Substitutions in a helical minibinder against ribosomal protein uL13c

The target is large ribosomal subunit protein uL13c: MNKTIIREGKINLGKWFIIDATDKNLGRLASETAKTLVGKYDPLYAPNVNPKNIIVIINADKIRVTGNKKFDKFYYRHSGQVGGLTIETFNELQSRLPGRILEKAVKGILPKGPLGRELFNNLKVYAGSSHPHEAQNPVALVM

The starting binder is: GNEKFFEFLKEKIDEYEDDIEDLGDDAEEDIEKGNFTKDSQKKYVRKLEEIDEKLLDQIDDYIDQ

The predicted pose of the binder on its target:
């Protein structure tokens, strides 16, 4: 009895969390993010309930995926060439992929259906250390 | 639980990294032969984008099955 009343009244005011993804393992990061989105660590956890937790991931460009061989060989060799695209453009393109992989990994873990889509919308992933959610004062999660 | 999904991800990320390394080797070969032009740079950026999208599409296809 206690659980239903408390969850309906309290869980809708969800918490904001922030995770620094630097050097974190992709699989562990995706799993912990998904558990936090579903509210698994909330004492009042209930299945099929959206706790409204918001997760901000920063430094997603620095997630540890298998291997560290990016396009470094191409960027280094290209540095002496004059052309239409710059090394900064290549670096920018490559910096976006790890975050997109994280988003899809979390999506693959979350429940299928409308609840999972709601939870996925609560995930905010950013390359680099800047994010627009400072006013929400997100609480750091240590992994 | 999710062990098969993460095995799939690891395999496809490894394939992605191999594709990137091969693209870099191809670009190096063009530079050494004196065949690296503005059009070559555009070609390699497009190929990089295609490799990225291939990985992301493979993940989506797995999730949707």
């Amino acid at each position: 009895m206690n659980k239903t009343i408390i969850r309906e009244g309290k869980i809708n005011l969800g918490k904001w969390f922030i995770i620094d993804a630097t050097d974190k393992n992709l699989g562990r990061l995706a799993s912990e993010t998904a558990k936090t989105l579903v509210g698994k660590y909330d004492p009042l956890y209930a299945p099929n309930v959206n706790p409204k937790n918001i997760i901000v991931i920063i430094n997603a460009d620095k997630i540890r995926v298998t291997g560290n061989k990016k396009f470094d060989k191409f960027y280094y060799r290209h540095s002496g060439q004059v052309g239409g695209l710059t090394i900064e453009t290549f670096n920018e393109l490559q910096s976006r992929l790890p975050g997109r992989i994280l988003e899809k990994a979390v999506k693959g873990i979350l429940p299928k259906g409308p609840l999972g889509r709601e939870l996925f919308n609560n995930l905010k992933v950013y390359a680099g250390s800047s994010h627009p959610h400072e006013a929400q004062n997100p609480v750091a999660l240590v992994m | 639980g999710n062990e098969k999904f993460f095995e799939f991800l690891k395999e496809k990320i490894d394939e992605y990294e191999d594709d990137i390394e091969d693209l870099g080797d191809d670009a190096e070969e063009d530079i050494e032969k004196g065949n690296f032009t503005k059009d070559s740079q555009k070609k390699y950026v497009r190929k990089l984008e295609e490799i990225d999208e291939k990985l992301l599409d493979q993940i989506d296809d797995y999730i949707d099955q």

All structures here are models, and the effects on binding are estimates that no experiment has tested.

The first mutant, I20→L + A27→V, alters the binder's first helix, where I20 rests against target F71 and A27 against target F74. Predicted binding is stronger, and this mutant becomes the template. L20 stays on F71, V27 meets target H78, and binder E17 and D18 engage target K70, D18 through a salt bridge. The new nonpolar shapes may fit this aromatic surface better, though neither substitution can be credited alone.

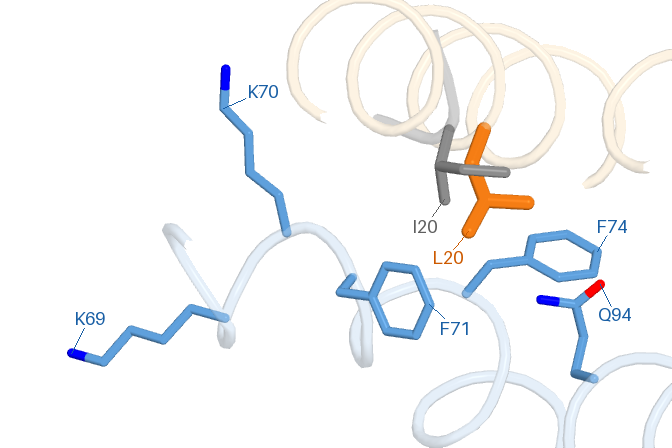
I20→L near target K70, F71 and F74, with the old side chain in gray, the new one in orange and target residues in blue. These views use one predicted model apiece and draw its polar contacts as dashes; only those that persist from model to model count as bonds in the text.

In G24→N + L56→H, the glycine's backbone hydrogen-bonds to target R77, while the leucine, in the second helix, lies against target L97, R100, I101 and K104. Predicted binding is far weaker, with no reliable complex. Position 24 may lack room for a side chain, or polar histidine may suit the leucine's hydrocarbon surroundings poorly.

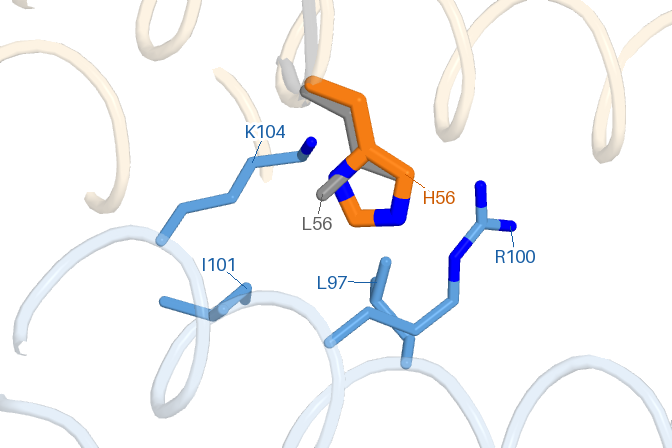
L56→H, overlaid on the template's pose, with target L97, R100, I101 and K104.

I13→M + Y44→W replaces an isoleucine touching target V65 and a tyrosine grazing target F90. Computed binding goes down. M13 reaches target I101 as well as V65, and W44 lies against target V82 and F90, but the bridge from binder D18 to target K70 disappears. The added nonpolar contact evidently need not mean a better overall fit.

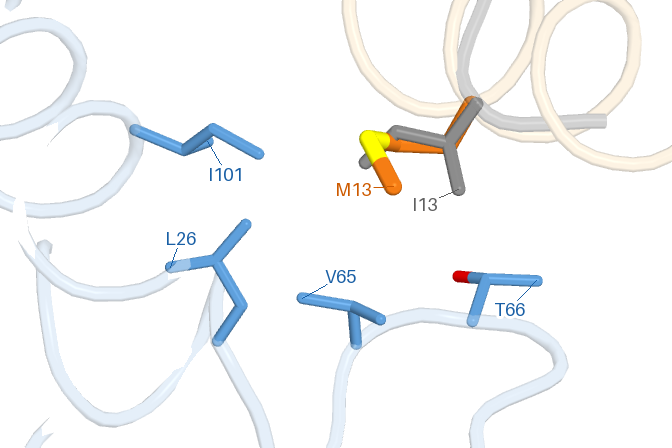
I13→M with target L26, V65, T66 and I101.

E21→D + Y44→H + E49→K changes a glutamate at the fringe of target K70 and K73, the same tyrosine, and a glutamate resting on target L93. The combination is predicted to be strongly deleterious, and the binder's placement becomes uncertain. Charge reversal at 49 could be unfavorable against a target rich in lysine and arginine, but it is not isolated here.

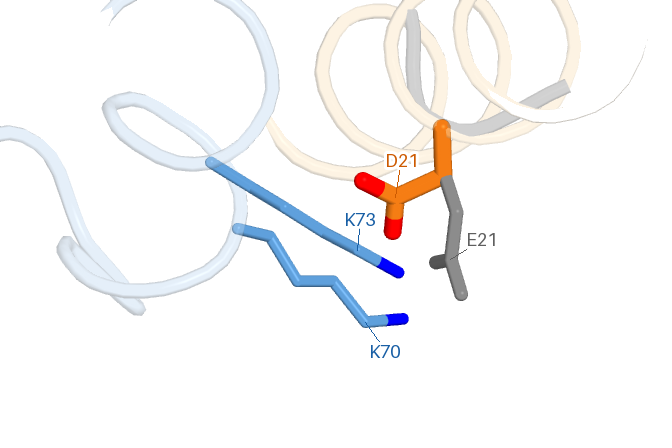
E21→D, overlaid on the template's pose, with target K70 and K73.

V45→H + L48→F acts on the second helix, where V45 touches target T89 and F90, and L48 touches target F90 and Q94. This mutant ranks much lower. H45 keeps only T89, and F48 lies on F90 and target L93. Binder I13 leaves target V65, and the Y16 hydrogen bond to target Q94 and the E53 bridge to target R100 are lost. The bulkier rings probably shift the whole binder.

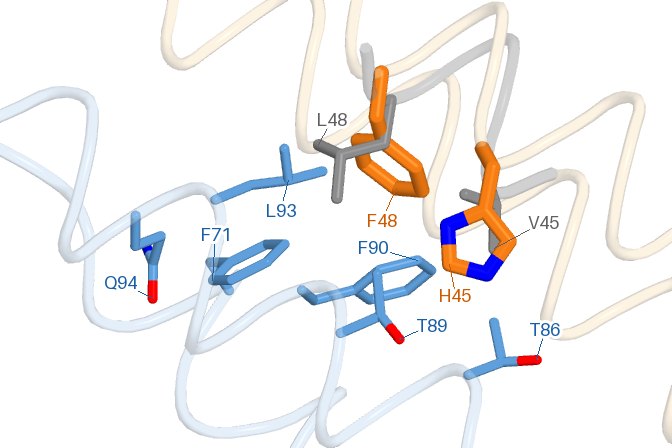
V45→H + L48→F with target T89, F90, L93 and Q94.

G24→L puts a side chain where the binder's backbone bonds to target R77. Predicted binding is sharply reduced, and no convincing pose emerges. This single substitution suggests that glycine's small size lets the helix approach the target closely.

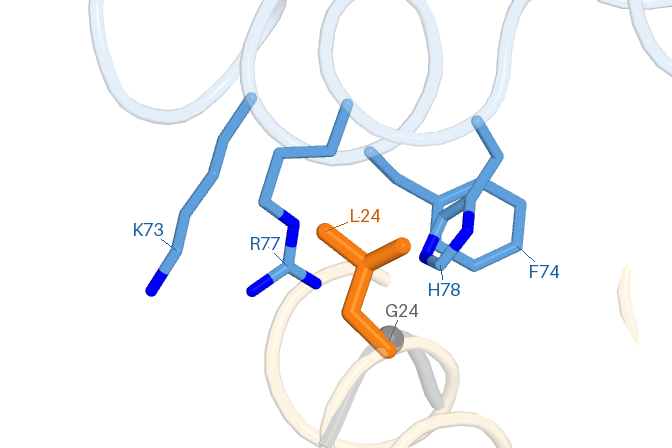
G24→L, overlaid on the template's pose, with target K73, F74, R77 and H78.

D52→Q lengthens and neutralizes a second-helix side chain that touches target L97. Computed binding drops steeply, leaving no dependable structure for the complex. The aspartate's contact offers no clear explanation.

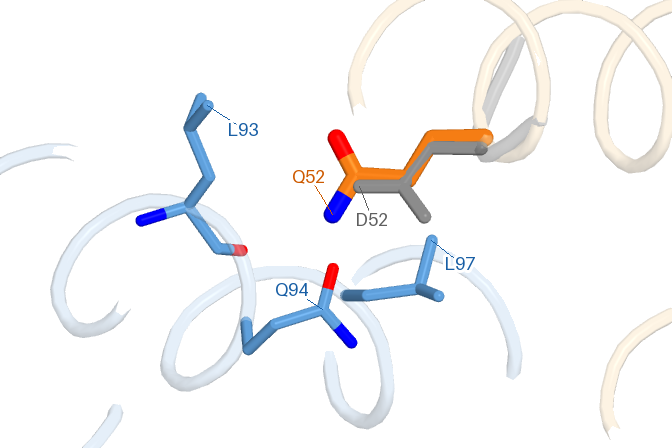
D52→Q, overlaid on the template's pose, with target L93, Q94 and L97.

In F5→M + E17→Q + E49→M, the original phenylalanine covers target A105, G108 and I109, E17 touches target G67 and K70, and E49 touches target L93. Predicted binding is much weaker, and the binder finds no settled position. Losing the flat ring, the negative charges, or both could be responsible.

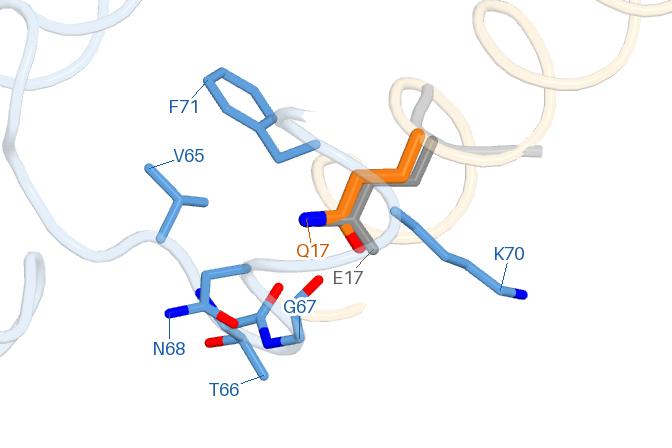
E17→Q, overlaid on the template's pose, with target T66, G67 and K70.

E21→D, now alone, shortens the acid at the edge of target K70 and K73. Predicted binding is essentially unchanged, and the template stays. D21 forms a salt bridge with K70 while binder D18 loses its own, so one ion pair seems simply to replace another. This substitution alone does not explain the earlier loss with Y44→H and E49→K.

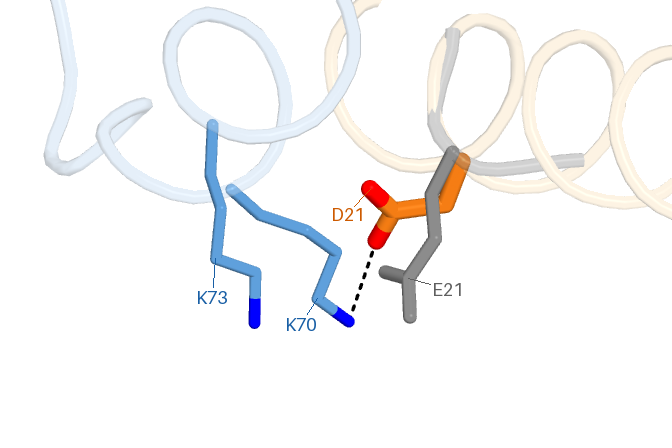
E21→D with target K70 and K73.

G1→S + Y44→H + D52→Q changes the binder's free N-terminus, the tyrosine grazing target F90 and the aspartate on target L97. Predicted binding is improved, and all three substitutions enter the template. S1 and H44 make no lasting target contact. Q52 lies along target L93 and L97 and hydrogen-bonds to the L93 backbone and to target Q94. Binder F6 gains target A30, while E28 loses its bridge to target R77. Glutamine's reach and amide group appear to suit this site, yet D52→Q alone fared badly, so any benefit seems to depend on its companions.

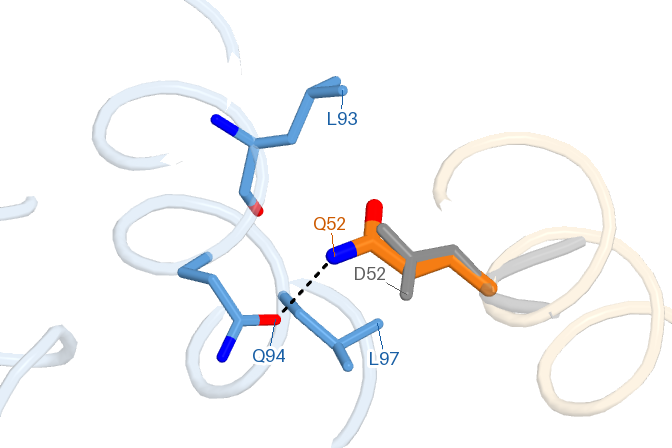
D52→Q with target L93, Q94 and L97.

E17→G + L56→F removes a side chain hydrogen-bonded to target T66 and enlarges the leucine against target L97, R100 and K104. The mutant ranks far below the template and has no trustworthy pose. Glycine forfeits the side-chain interaction and tends to destabilize helices, while phenylalanine may fit the leucine's space poorly.

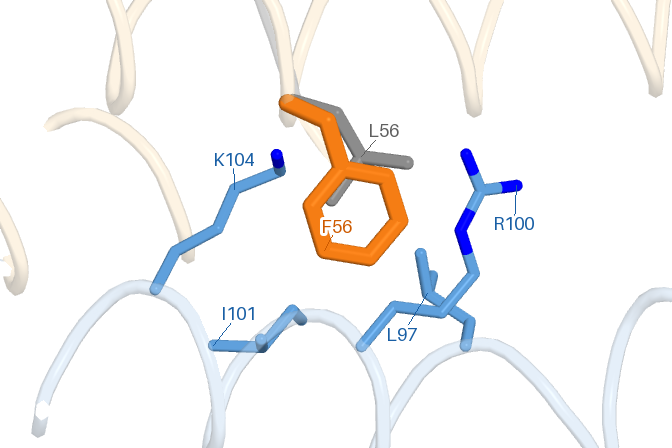
L56→F, overlaid on the template's pose, with target L97, R100, I101 and K104.

F6→I + E17→Y exchanges the ring lying on target G27, A30 and I109, along with the glutamate bonded to target T66. Computed binding goes down markedly, and the binding mode is unresolved. Isoleucine may not cover the surface left open by these small target residues, and position 17 again loses its charge.

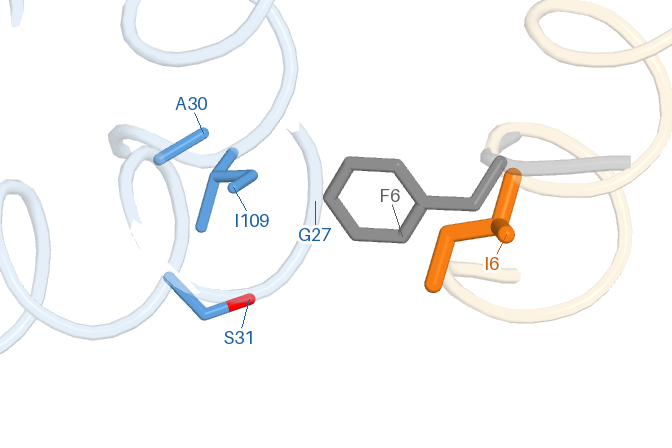
F6→I, overlaid on the template's pose, with target G27, A30, S31 and I109.

K4→E + G24→L pairs a lysine that has no persistent target contact with the glycine, which now just brushes target F74. The pair is predicted to be highly deleterious, without a credible complex. Crowding at 24 could suffice, so little is learned about position 4.

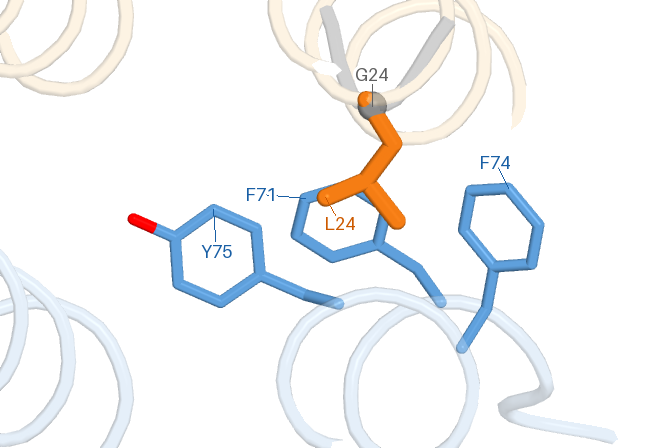
G24→L, overlaid on the template's pose, with target F71, F74 and Y75.

Q52→N + I63→Y shortens the glutamine bonded to target L93 and Q94 and replaces an isoleucine resting on target K104 and G108. Predicted binding is greatly reduced. N52 retains Q94 and target L97 but loses L93 entirely, Y63 keeps only G108, and binder F5 leaves G108. Although contacts appear elsewhere, including the bridge from binder E28 to target R77, they apparently cannot offset the shorter amide, the larger ring, or both.

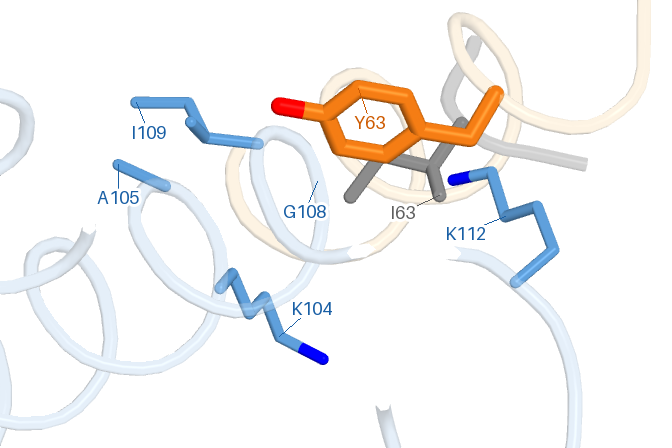
I63→Y with target K104, A105, G108, I109 and K112.

G24→L is next made alone in the current template, where the glycine sits lightly against target F74. Predicted binding is far weaker, and no firm pose results. The loss therefore does not require K4→E, and a lack of room remains the likely cause.

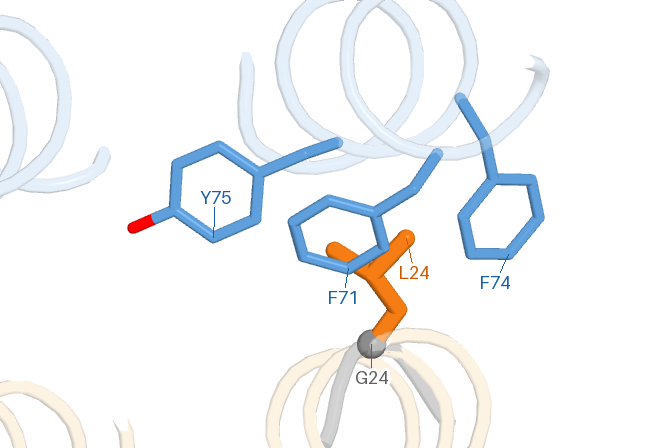
G24→L, overlaid on the template's pose, with target F71, F74 and Y75.

K10→E reverses the charge of a first-helix residue with no sustained target contact. The substitution is predicted to be beneficial and joins the template. E10 makes no such contact either, so direct interactions do not explain the gain. Longer-range attraction to the basic target is one possibility.

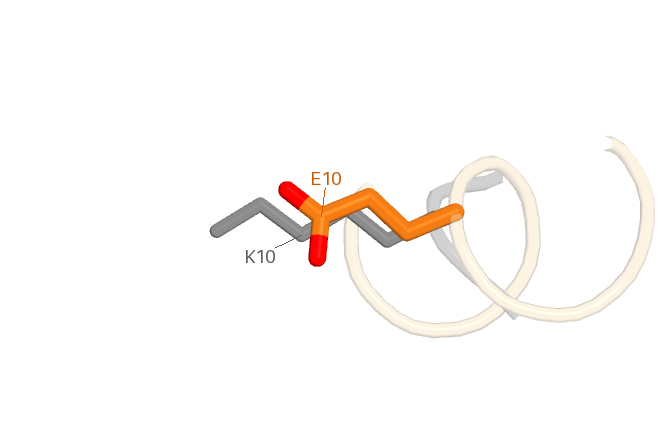
K10→E, with no target residue near enough to be drawn.

G24→L is then introduced alongside E10, with the glycine still skimming target F74. Computed binding falls heavily, and the binder again cannot be placed reliably. The added negative charge does not appear to compensate for bulk here.

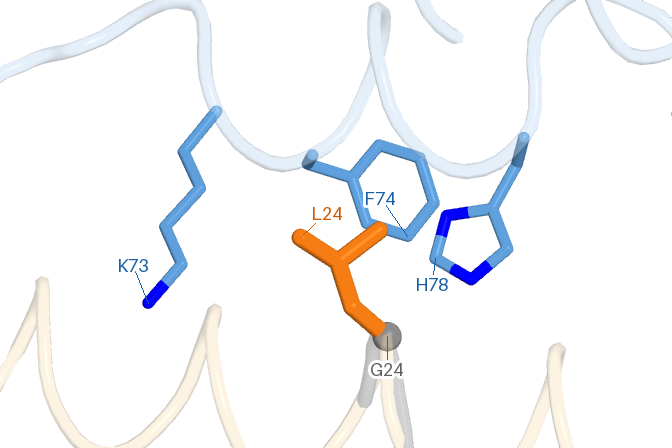
G24→L, overlaid on the template's pose, with target K73, F74 and H78.

L20→M + E49→K changes a leucine now marginally touching target Q94 and the glutamate on target L93. This mutant ranks much lower, with no well-defined complex. Every mutant that replaces E49 has fared badly, which hints that its charge matters, although other substitutions always accompany the change.

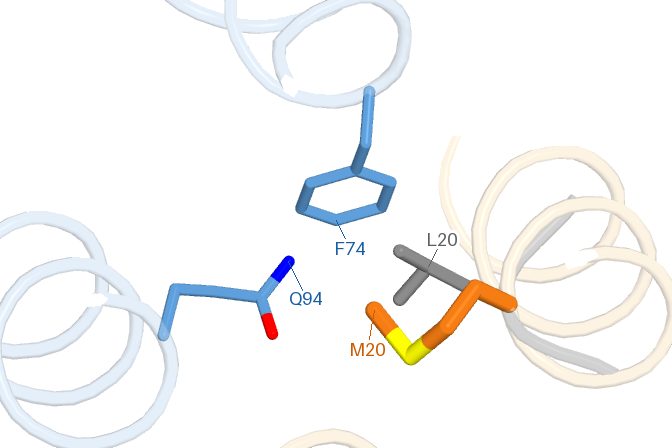
L20→M, overlaid on the template's pose, with target F74 and Q94.

The best design carries G1→S + K10→E + I20→L + A27→V + Y44→H + D52→Q. Its modeled interface is confident, and its predicted binding is far stronger than that of the starting binder.

Its sequence is: SNEKFFEFLEEKIDEYEDDLEDLGDDVEEDIEKGNFTKDSQKKHVRKLEEIQEKLLDQIDDYIDQ

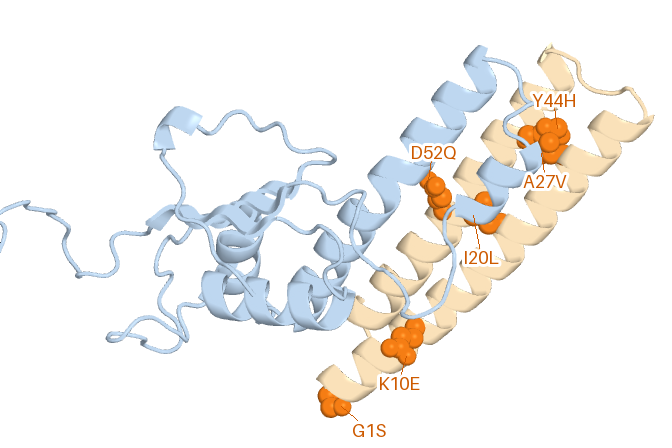
The final complex, with the target in pale blue, the binder in pale orange and side chains that differ from the start as orange spheres.

The predictions favor a binder that lays nonpolar side chains along the target's helices. Aromatic F5 and F6 cover the small target residues G27, A30, A105 and G108. Aliphatic L23, V45 and L48 gather around target F90, while V27 meets target F74 and I13 meets target V65. Binder L55, L56, I59 and I63 follow the target from L97 to G108.

Among polar residues, the models favor Y16 and Q52 for hydrogen bonds to target Q94, with Q52 also reaching the target's L93 backbone, though glutamine is favored only in the company of S1 and H44. Acids complement the target's basic residues: binder D14 and E17 pair with K69, E53 with R100 and D60 with K104. Glutamate is also preferred at binder position 10, and more tentatively at 49.

The clearest thing to avoid is bulk at binder position 24, where the predictions favor keeping glycine. They also caution against rings at 45, 48, 56 and 63 and against replacing F5, F6 or E17, though that evidence comes only from combined substitutions.